Substitutions in a nanobody against an AbiEii/AbiGii family toxin

The target was an Actinomycetes nucleotidyl transferase of the AbiEii/AbiGii toxin family, or possibly one domain of it: MARTRTPRQALGEHFAEKLHALTRDYGDWPNTRVKDLVDLVLLIENGLAPDGELVDVCRHVFTVRATHALPEEIPDLPPRWDIDYPTQAQGLTNVPADLSSALGFVRDFWQRTIACDHGGRERH

The starting nanobody was: QVQLVESGGGLVQAGGSLRLSCAASGFTSDDALAGWYRQAPGKEREFVAAIAFSNGITYYADSVKGRFTISRDNAKNTVYLQMNSLKPEDTAVYYCAVLIDDYSSPSGYSEYWGQGTQVTVSS

Predicted complex (target, then binder):
């Protein structure tokens, strides 16, 4: 029988994978993961908590994927997304219509989340 | 095995049009990102256009925006580049490329490249 996971654990893993894809360096390819920003907003709206468990899940995903470090701050996104993001957000009533609002929303959530990863939990 | 076969290159006068095709085989990922790159003699390869299979979002280099259109046919696993209002500076070998998520790879994806097709725009 396959291992079961809780709905909250599944949300956290989904968030971590979207955050990883959003922040990855694609080399000579453009970053086209604008839908992942919409998905991150929706995951937060669907009840994901900014807590230490989420940090642990994100750290695990980034360690397994091994392409780049878990960001302390979500970087600026391609300026072209000012046009692409509204198209992907169209018709979604609880998602910000513009890029800077959506990015600010996710950045605020992430700052609150990583604040839960303080030095008292680190191993020496 | 992933294979990419480009077609549609050739010689055309400035102001003319060409349509490039890239038939892909050996993968079925909905998360694939397909695109076109080009390389003129003595220059580095540069991005031209890309399309995401999952949602159809397109990206274009500034030098081709408004003149080139990338599109896809998911049923045929084929990507097209419609090139209009061609200029001599569009002369290059055009490469089809596909980026596929591959979490067994250190980078998290695999890149596949076609052999290229020559486009020559005479003035």
């Amino acid at each position: 029988m396959a291992r079961t996971r809780t709905p909250r654990q599944a949300l956290g893993e989904h968030f971590a994978e979207k955050l990883h894809a959003l922040t990855r360096d694609y080399g000579d390819w453009p970053n086209t993961r604008v839908k992942d920003l919409v998905d991150l907003v929706l995951l937060i709206e669907n009840g994901l908590a900014p807590d230490g468990e989420l940090v642990d899940v994100c750290r695990h995903v980034f360690t397994v994927r091994a392409t780049h470090a878990l960001p302390e701050e979500i970087p600026d996104l391609p300026p072209r997304w000012d046009i692409d993001y509204p198209t992907q957000a169209q018709g979604l009533t609880n998602v910000p219509a513009d890029l800077s609002s959506a990015l600010g929303f996710v950045r605020d959530f992430w700052q609150r989340t990583i604040a839960c990863d303080h030095g008292g939990r680190e191993r020496h | 095995q992933v294979q990419l076969v480009e077609s549609g290159g050739g010689l055309v006068q400035a102001g003319g049009s060409l349509r490039l095709s890239c038939a892909a085989s050996g993968f079925t990922s909905d998360d694939a990102l397909a695109g076109w790159y080009r390389q003129a003699p003595g220059k580095e390869r540069e991005f031209v256009a890309a399309i995401a299979f999952s949602n159809g979002i397109t990206y274009y280099a500034d030098s081709v925006k408004g003149r080139f259109t990338i599109s896809r046919d998911n049923a045929k696993n084929t990507v097209y580049l419609q090139m209009n209002s061609l200029k001599p500076e569009d002369t290059a070998v055009y490469y089809c490329a596909v980026l596929i998520d591959d979490y067994s790879s250190p980078s998290g994806y695999s890149e596949y490249w076609g052999q290229g097709t020559q486009v020559t725009v005479s003035s």

The site centered on a target loop running from R24 to R33, flanked by helices bearing E17, K35, R65, R80, D84 and Q88. Binder residues from the framework, CDR1 and CDR3 gathered around the loop's W29, while CDR2 reached toward R80, D84 and Q88. Numbering is sequential along each chain and follows no antibody scheme. All structures and binding effects described here were computed, and none was measured. Each trial was made on the best design so far, called the reference, and compared with it.

Trial 1 combined L33I and A34Y in CDR1 with Y103Q in CDR3 and was predicted to improve binding. I33 kept the leucine's contacts with target W29 and T32 and added P30. Y34, like the alanine, only grazed W29, and Q103 traded packing against target R65 for a hydrogen bond through its own backbone. A closer fit around P30, which binder A50 now also touched, may have helped, but no substitution could be credited alone. All three entered the reference.

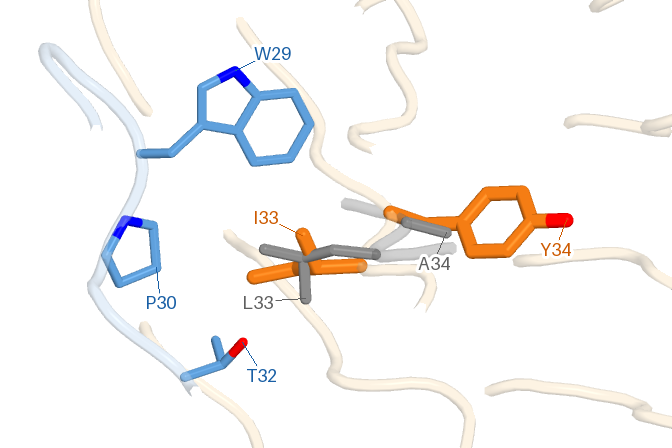
L33I and A34Y beside target W29, P30 and T32, with old side chains in gray, new ones in orange and target residues in blue. Here and below, any dashes link polar atoms that lie close in one sampled model; the description keeps to bonds found in a majority of the models.

In trial 2, L99R in CDR3 was predicted to impair binding severely. The leucine had rested against target Y26 and W29, and with arginine the complex could not be modelled reliably. Placing a charge against those aromatic rings may have been costly in this sequence. L99 stayed.

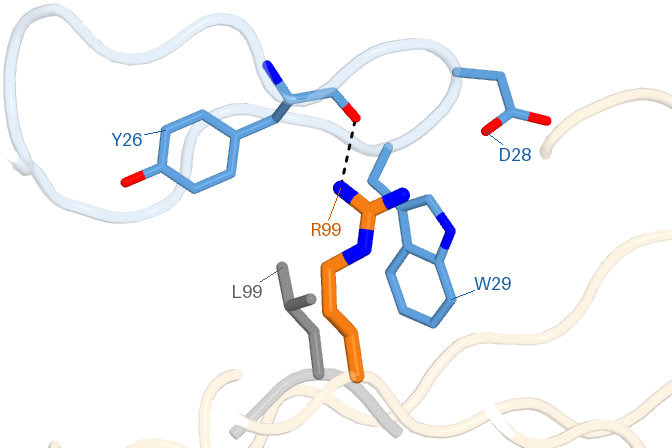
L99R with target Y26, D28 and W29.

Trial 3 made D101N, S107G and Y109F, all in CDR3, and the prediction was for impaired binding. N101 lost the aspartate's salt bridge to target R33, while G107 preserved the backbone hydrogen bond to R24. F109 spread from R24 onto A21, Y26 and R33. The wider packing did not yield a net gain, though the cost could not be assigned to one change. The set was discarded.

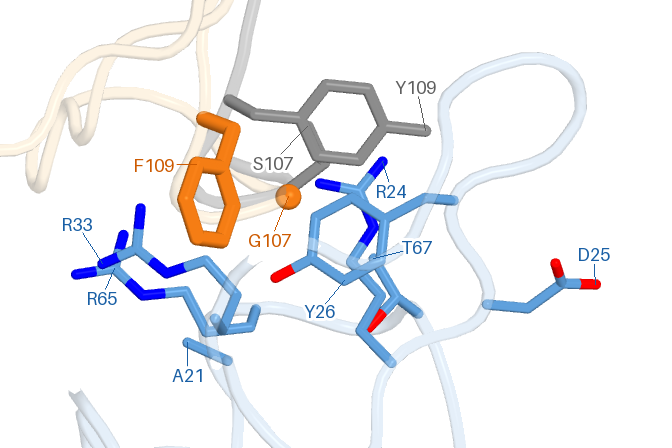
Y109F and S107G near target A21, R24, Y26 and R33.

A52Y in CDR2, tested in trial 4, was predicted to impair binding sharply. The alanine had only brushed target T32, and the tyrosine variant had no dependable bound arrangement. There was probably too little room for a ring, and A52 was retained.

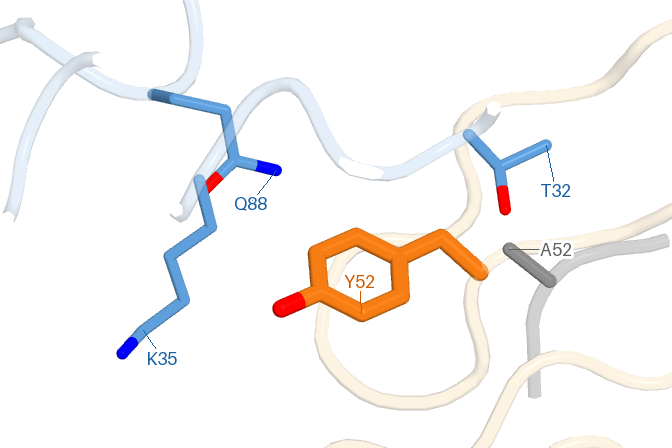
A52Y with target T32, K35 and Q88.

Trial 5 introduced I33D, S54E and Q103Y, which together were predicted to improve binding. D33 gave up packing on target W29 and P30 but stayed against T32 and formed a hydrogen bond with it, as isoleucine's side chain could not. E54 in CDR2, like the serine, had no consistent partner. The restored Y103 lay against target E17 while keeping the backbone bond to R65, and binder Y109 gained a hydrogen bond to R24. The added acids may also have suited a site rich in basic residues. This became the reference.

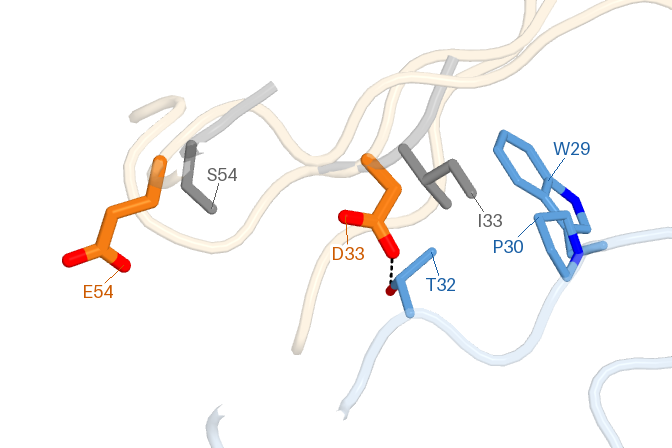
I33D and S54E, with target W29, P30 and T32.

For trial 6, N55H and Y59V in CDR2 were joined by Y109V, and binding was predicted to be greatly impaired. H55 still touched target Q88 but lost the asparagine's hydrogen bond. Y59 had spanned target P30, T32 and R80, whereas valine reached only P30, and V109 touched R24 without hydrogen bonding to it. Shortening both tyrosines probably cost more than was recovered elsewhere, including a new salt bridge from binder E54 to target K35. None was kept.

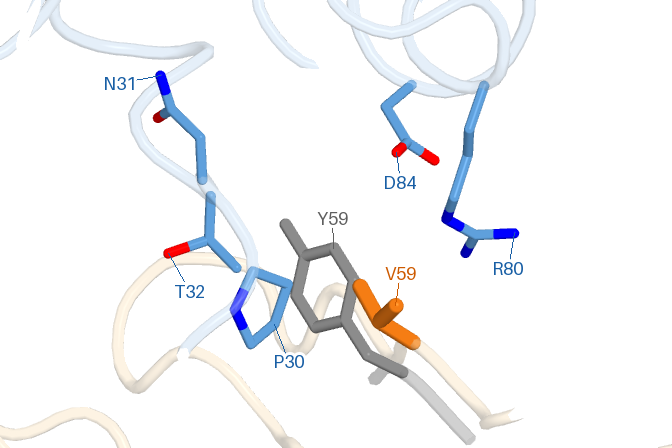
Y59V among target P30, T32, R80 and D84.

Trial 7, comprising D33T, I57R and Y103W, was predicted to impair binding heavily. The original residues had engaged target T32, D84 and Q88, and E17 and R65, respectively. No reliable complex emerged for the variant, so the contacts could not show which substitution was responsible. The reference stood.

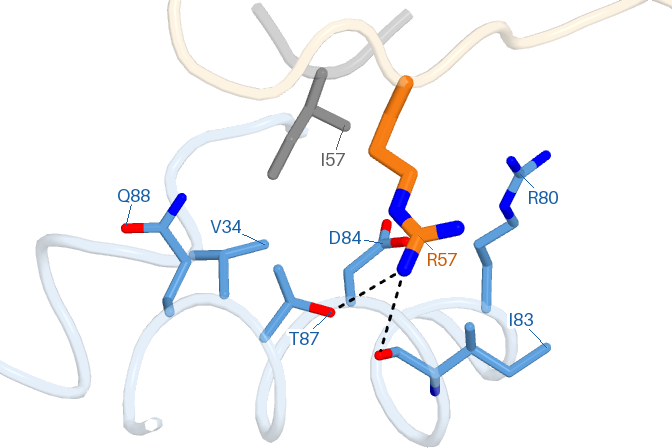
I57R near target V34, R80, D84 and Q88.

Trial 8 tested D33L alone, with a large predicted impairment of binding. Leucine packed against target W29 and T32 but could not make the aspartate's hydrogen bond to T32. This suggested that the polar contact, the negative charge or both were worth more than hydrophobic coverage here. D33 remained.

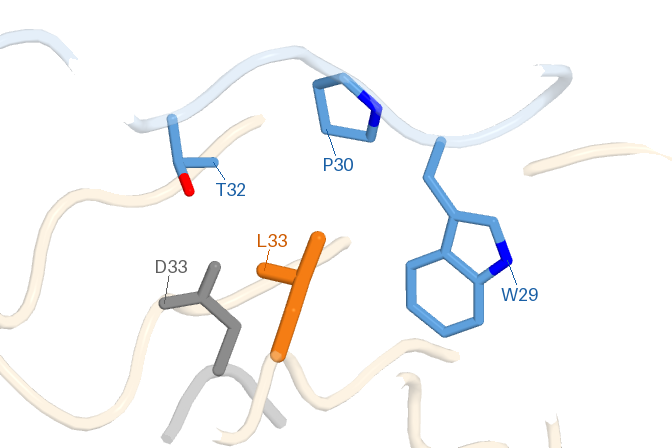
D33L beside target W29, P30 and T32.

With I57L in trial 9, predicted binding was essentially unchanged. This CDR2 position kept its contact with target D84 and lost Q88. Elsewhere, binder A52 gained packing on target T32, while binder Y37 and Y109 lost hydrogen bonds to the W29 backbone and R24. An aliphatic residue of equal size appeared tolerable, but the reference kept I57.

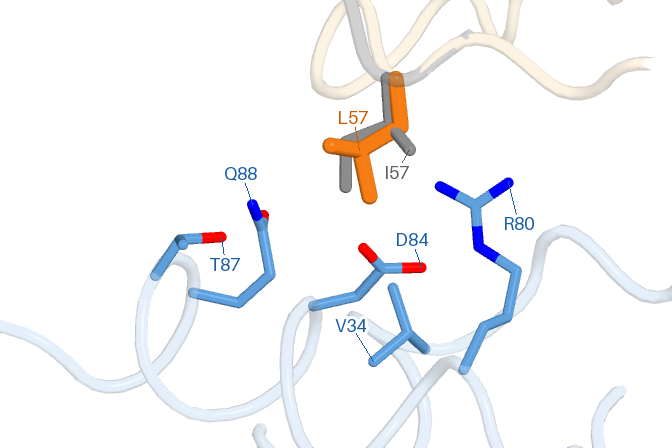
I57L near target R80, D84 and Q88.

Trial 10 made I57V, which was predicted to impair binding. Where isoleucine had sat against target D84 and Q88, valine scarcely reached them or R80. Read alongside the leucine result, this suggested that the position needed enough length to meet the helix. Valine was rejected.

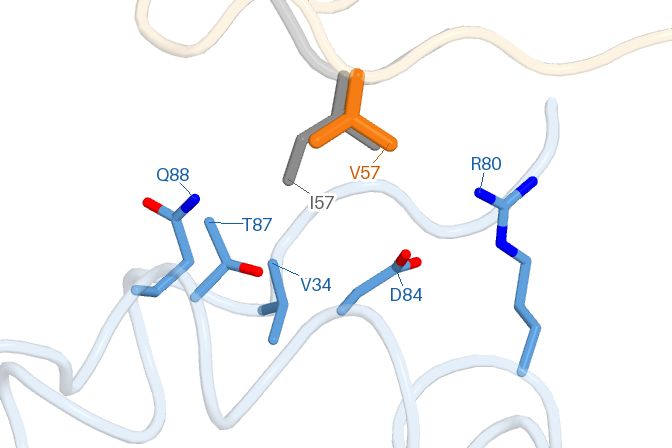
I57V near target R80, D84 and Q88.

Y59R, L99I and P106Q made up trial 11 and were predicted to impair binding. R59 preserved the tyrosine's packing and formed a salt bridge with target D84, but it put a positive charge beside target R80, as did binder K65. I99 kept target W29 and lost Y26. Q106 in CDR3 hydrogen bonded with V64 and R65, which the proline had hardly touched. Repulsion near R80 and the loss of binder D33's packing on T32 may have outweighed these gains. The set was dropped.

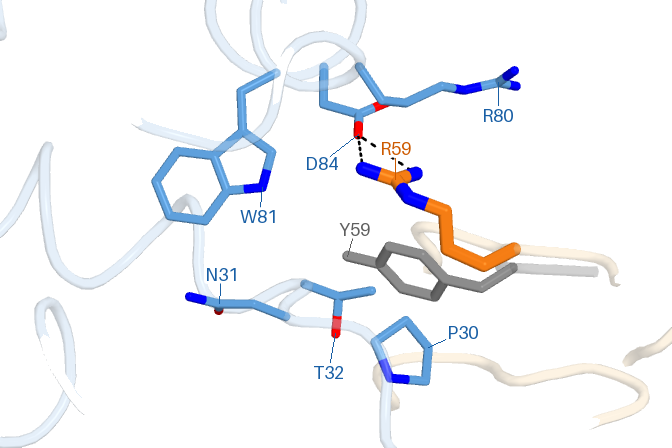
Y59R among target P30, T32, R80 and D84.

Trial 12 returned to L99R, and binding was predicted to improve. Arginine packed against target W29, as its flat, charged group often does with tryptophan, and gave up Y26. In the framework, Y37 exchanged its hydrogen bonds to the backbone of target D28 and W29 for one to D28 itself, and F47 gained contact with D28. The same substitution had fared very badly in trial 2, before I33D, S54E and Q103Y. The nearby D33 may have balanced the arginine's charge, although that pairing was never isolated. R99 was carried forward.

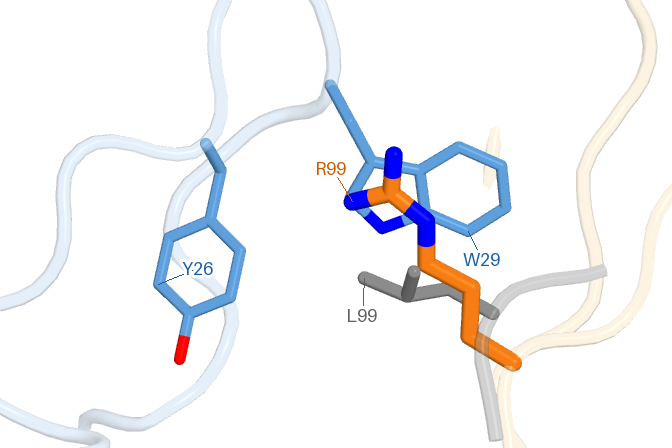
L99R with target Y26 and W29.

In trial 13, Y59E, Y103R and S105D were predicted to impair binding severely. Y59 had covered target P30, T32 and R80, Y103 had touched E17, and both Y103 and S105 had made backbone hydrogen bonds to R65. Each new charge had an opposite charge nearby on the target, yet no trustworthy complex was obtained. Lost aromatic packing was a possible cause, and the reference was unchanged.

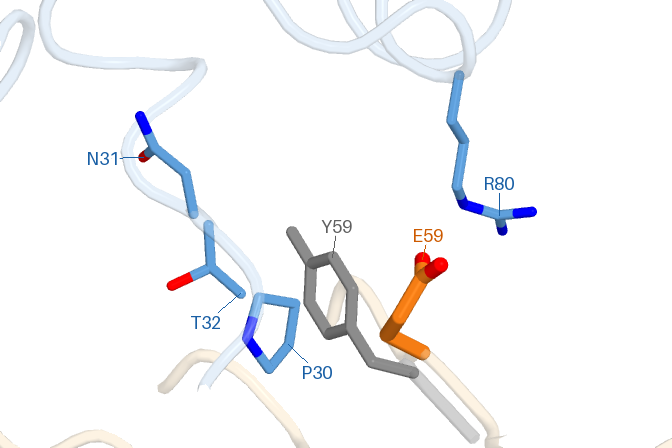
Y59E near target P30, T32 and R80.

Trial 14 brought together A50L, N55H and S107W, for which a large impairment of binding was predicted. Each larger residue reached further: L50 in CDR2 added target T32 to W29 and P30, H55 added K35 and a hydrogen bond to Q88, and W107 packed on R24 and T67. However, binder Y37 lost its hydrogen bond to target D28, F47 lost its packing there, and P106 lost its backbone bond to R65. The extra bulk may have unseated the nanobody, and none of it was retained.

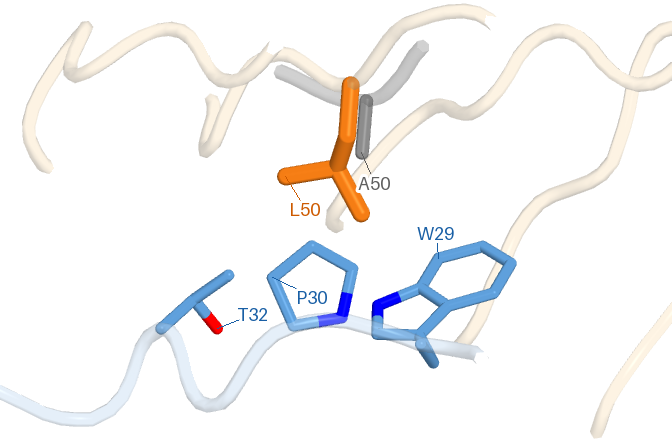
A50L against target W29, P30 and T32.

Y34A in trial 15 was predicted to improve binding. Neither residue made much contact with target W29, but with alanine, binder D33 and F47 both gained packing on it. Removing the ring probably let these neighbors settle closer, which also hinted that A34Y had been a passenger in trial 1. A34 returned to the reference.

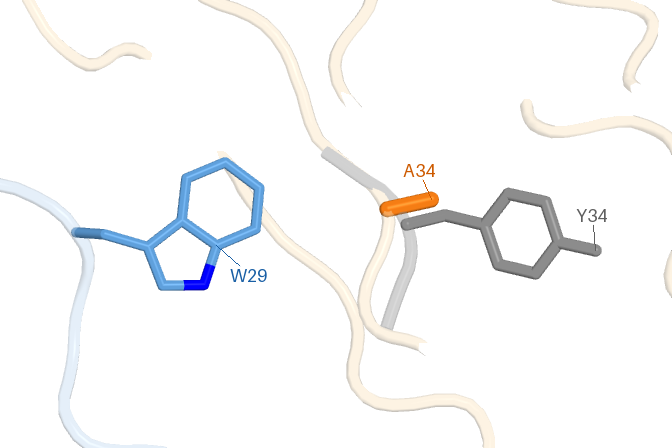
Y34A beside target W29.

Trial 16 tested N55F, and the prediction was that it would impair binding. Phenylalanine kept the contact with target Q88 and added K35, while binder A52 gained T32. The contacts did not explain the loss, though a large nonpolar ring may have been a poor match for these polar neighbors. N55 stayed.

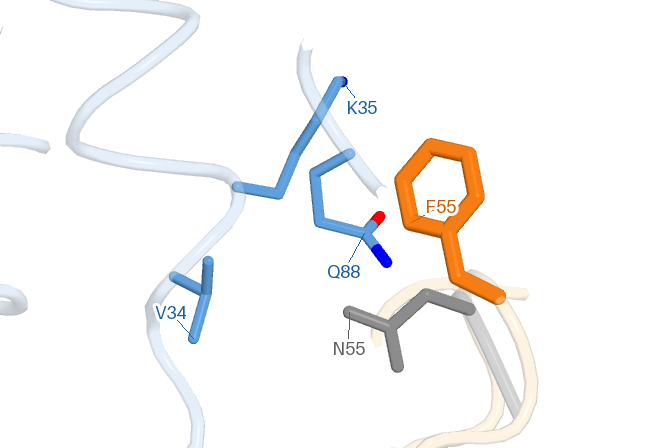
N55F near target V34, K35 and Q88.

D101N alone, in trial 17, left predicted binding about the same. The salt bridge to target R33 disappeared and binder A50 lost contact with P30, but binder D31 in CDR1 took over the pairing with R33. That compensation may explain the tolerance, and it cautioned against blaming D101N alone for trial 3. The reference kept D101.

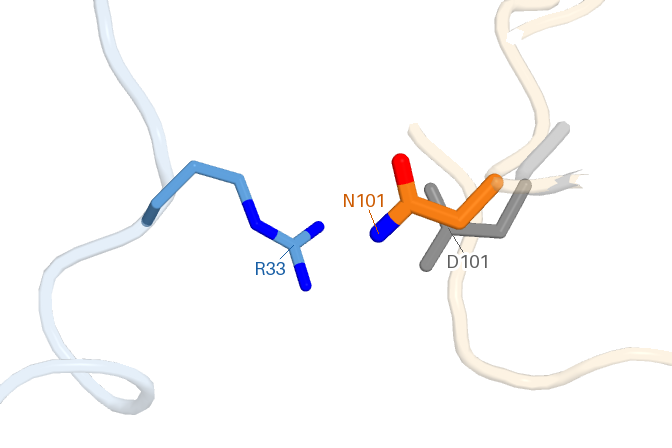
D101N beside target R33.

The best design came from trial 15 and differed from the start by L33D, S54E and L99R. It had a confidently modelled interface and was predicted to bind far better than the starting nanobody. Its sequence was: QVQLVESGGGLVQAGGSLRLSCAASGFTSDDADAGWYRQAPGKEREFVAAIAFENGITYYADSVKGRFTISRDNAKNTVYLQMNSLKPEDTAVYYCAVRIDDYSSPSGYSEYWGQGTQVTVSS

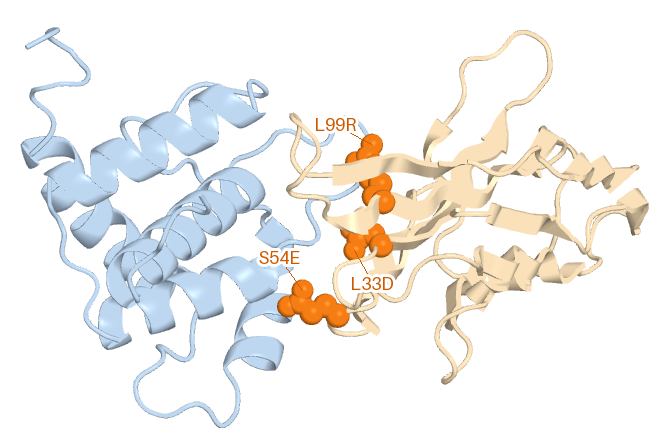
The final complex, with the target in pale blue, the binder in pale orange and side chains that differ from the start as orange spheres.

The predictions favored a binder that enclosed the target's D28, W29 and P30, using aromatic Y37 and F47 together with small A50 and A97. They preferred aspartate to leucine at binder position 33, where it hydrogen bonded to target T32, and alanine to tyrosine at 34 and 52. R99 against W29 was favored only in the background containing D33, E54 and Y103, so these residues would best be kept together.

In CDR2, the predictions favored isoleucine or leucine at 57 against target D84, asparagine at 55 beside Q88, and tyrosine at 59 across P30, T32 and R80. Every design that replaced Y59 fared worse, although each carried other substitutions. E54 paired with target K35 in the final model, but its contribution was never isolated. In CDR3, the favored design had Y103 against target E17, Y109 against R24, backbone hydrogen bonds to R24 and R65, and an acid facing R33, a role that either D101 or D31 appeared able to fill. The changes to avoid, on these predictions, were added bulk around W29 and T32, a shorter side chain at 57, and trading the interface tyrosines for small or charged residues.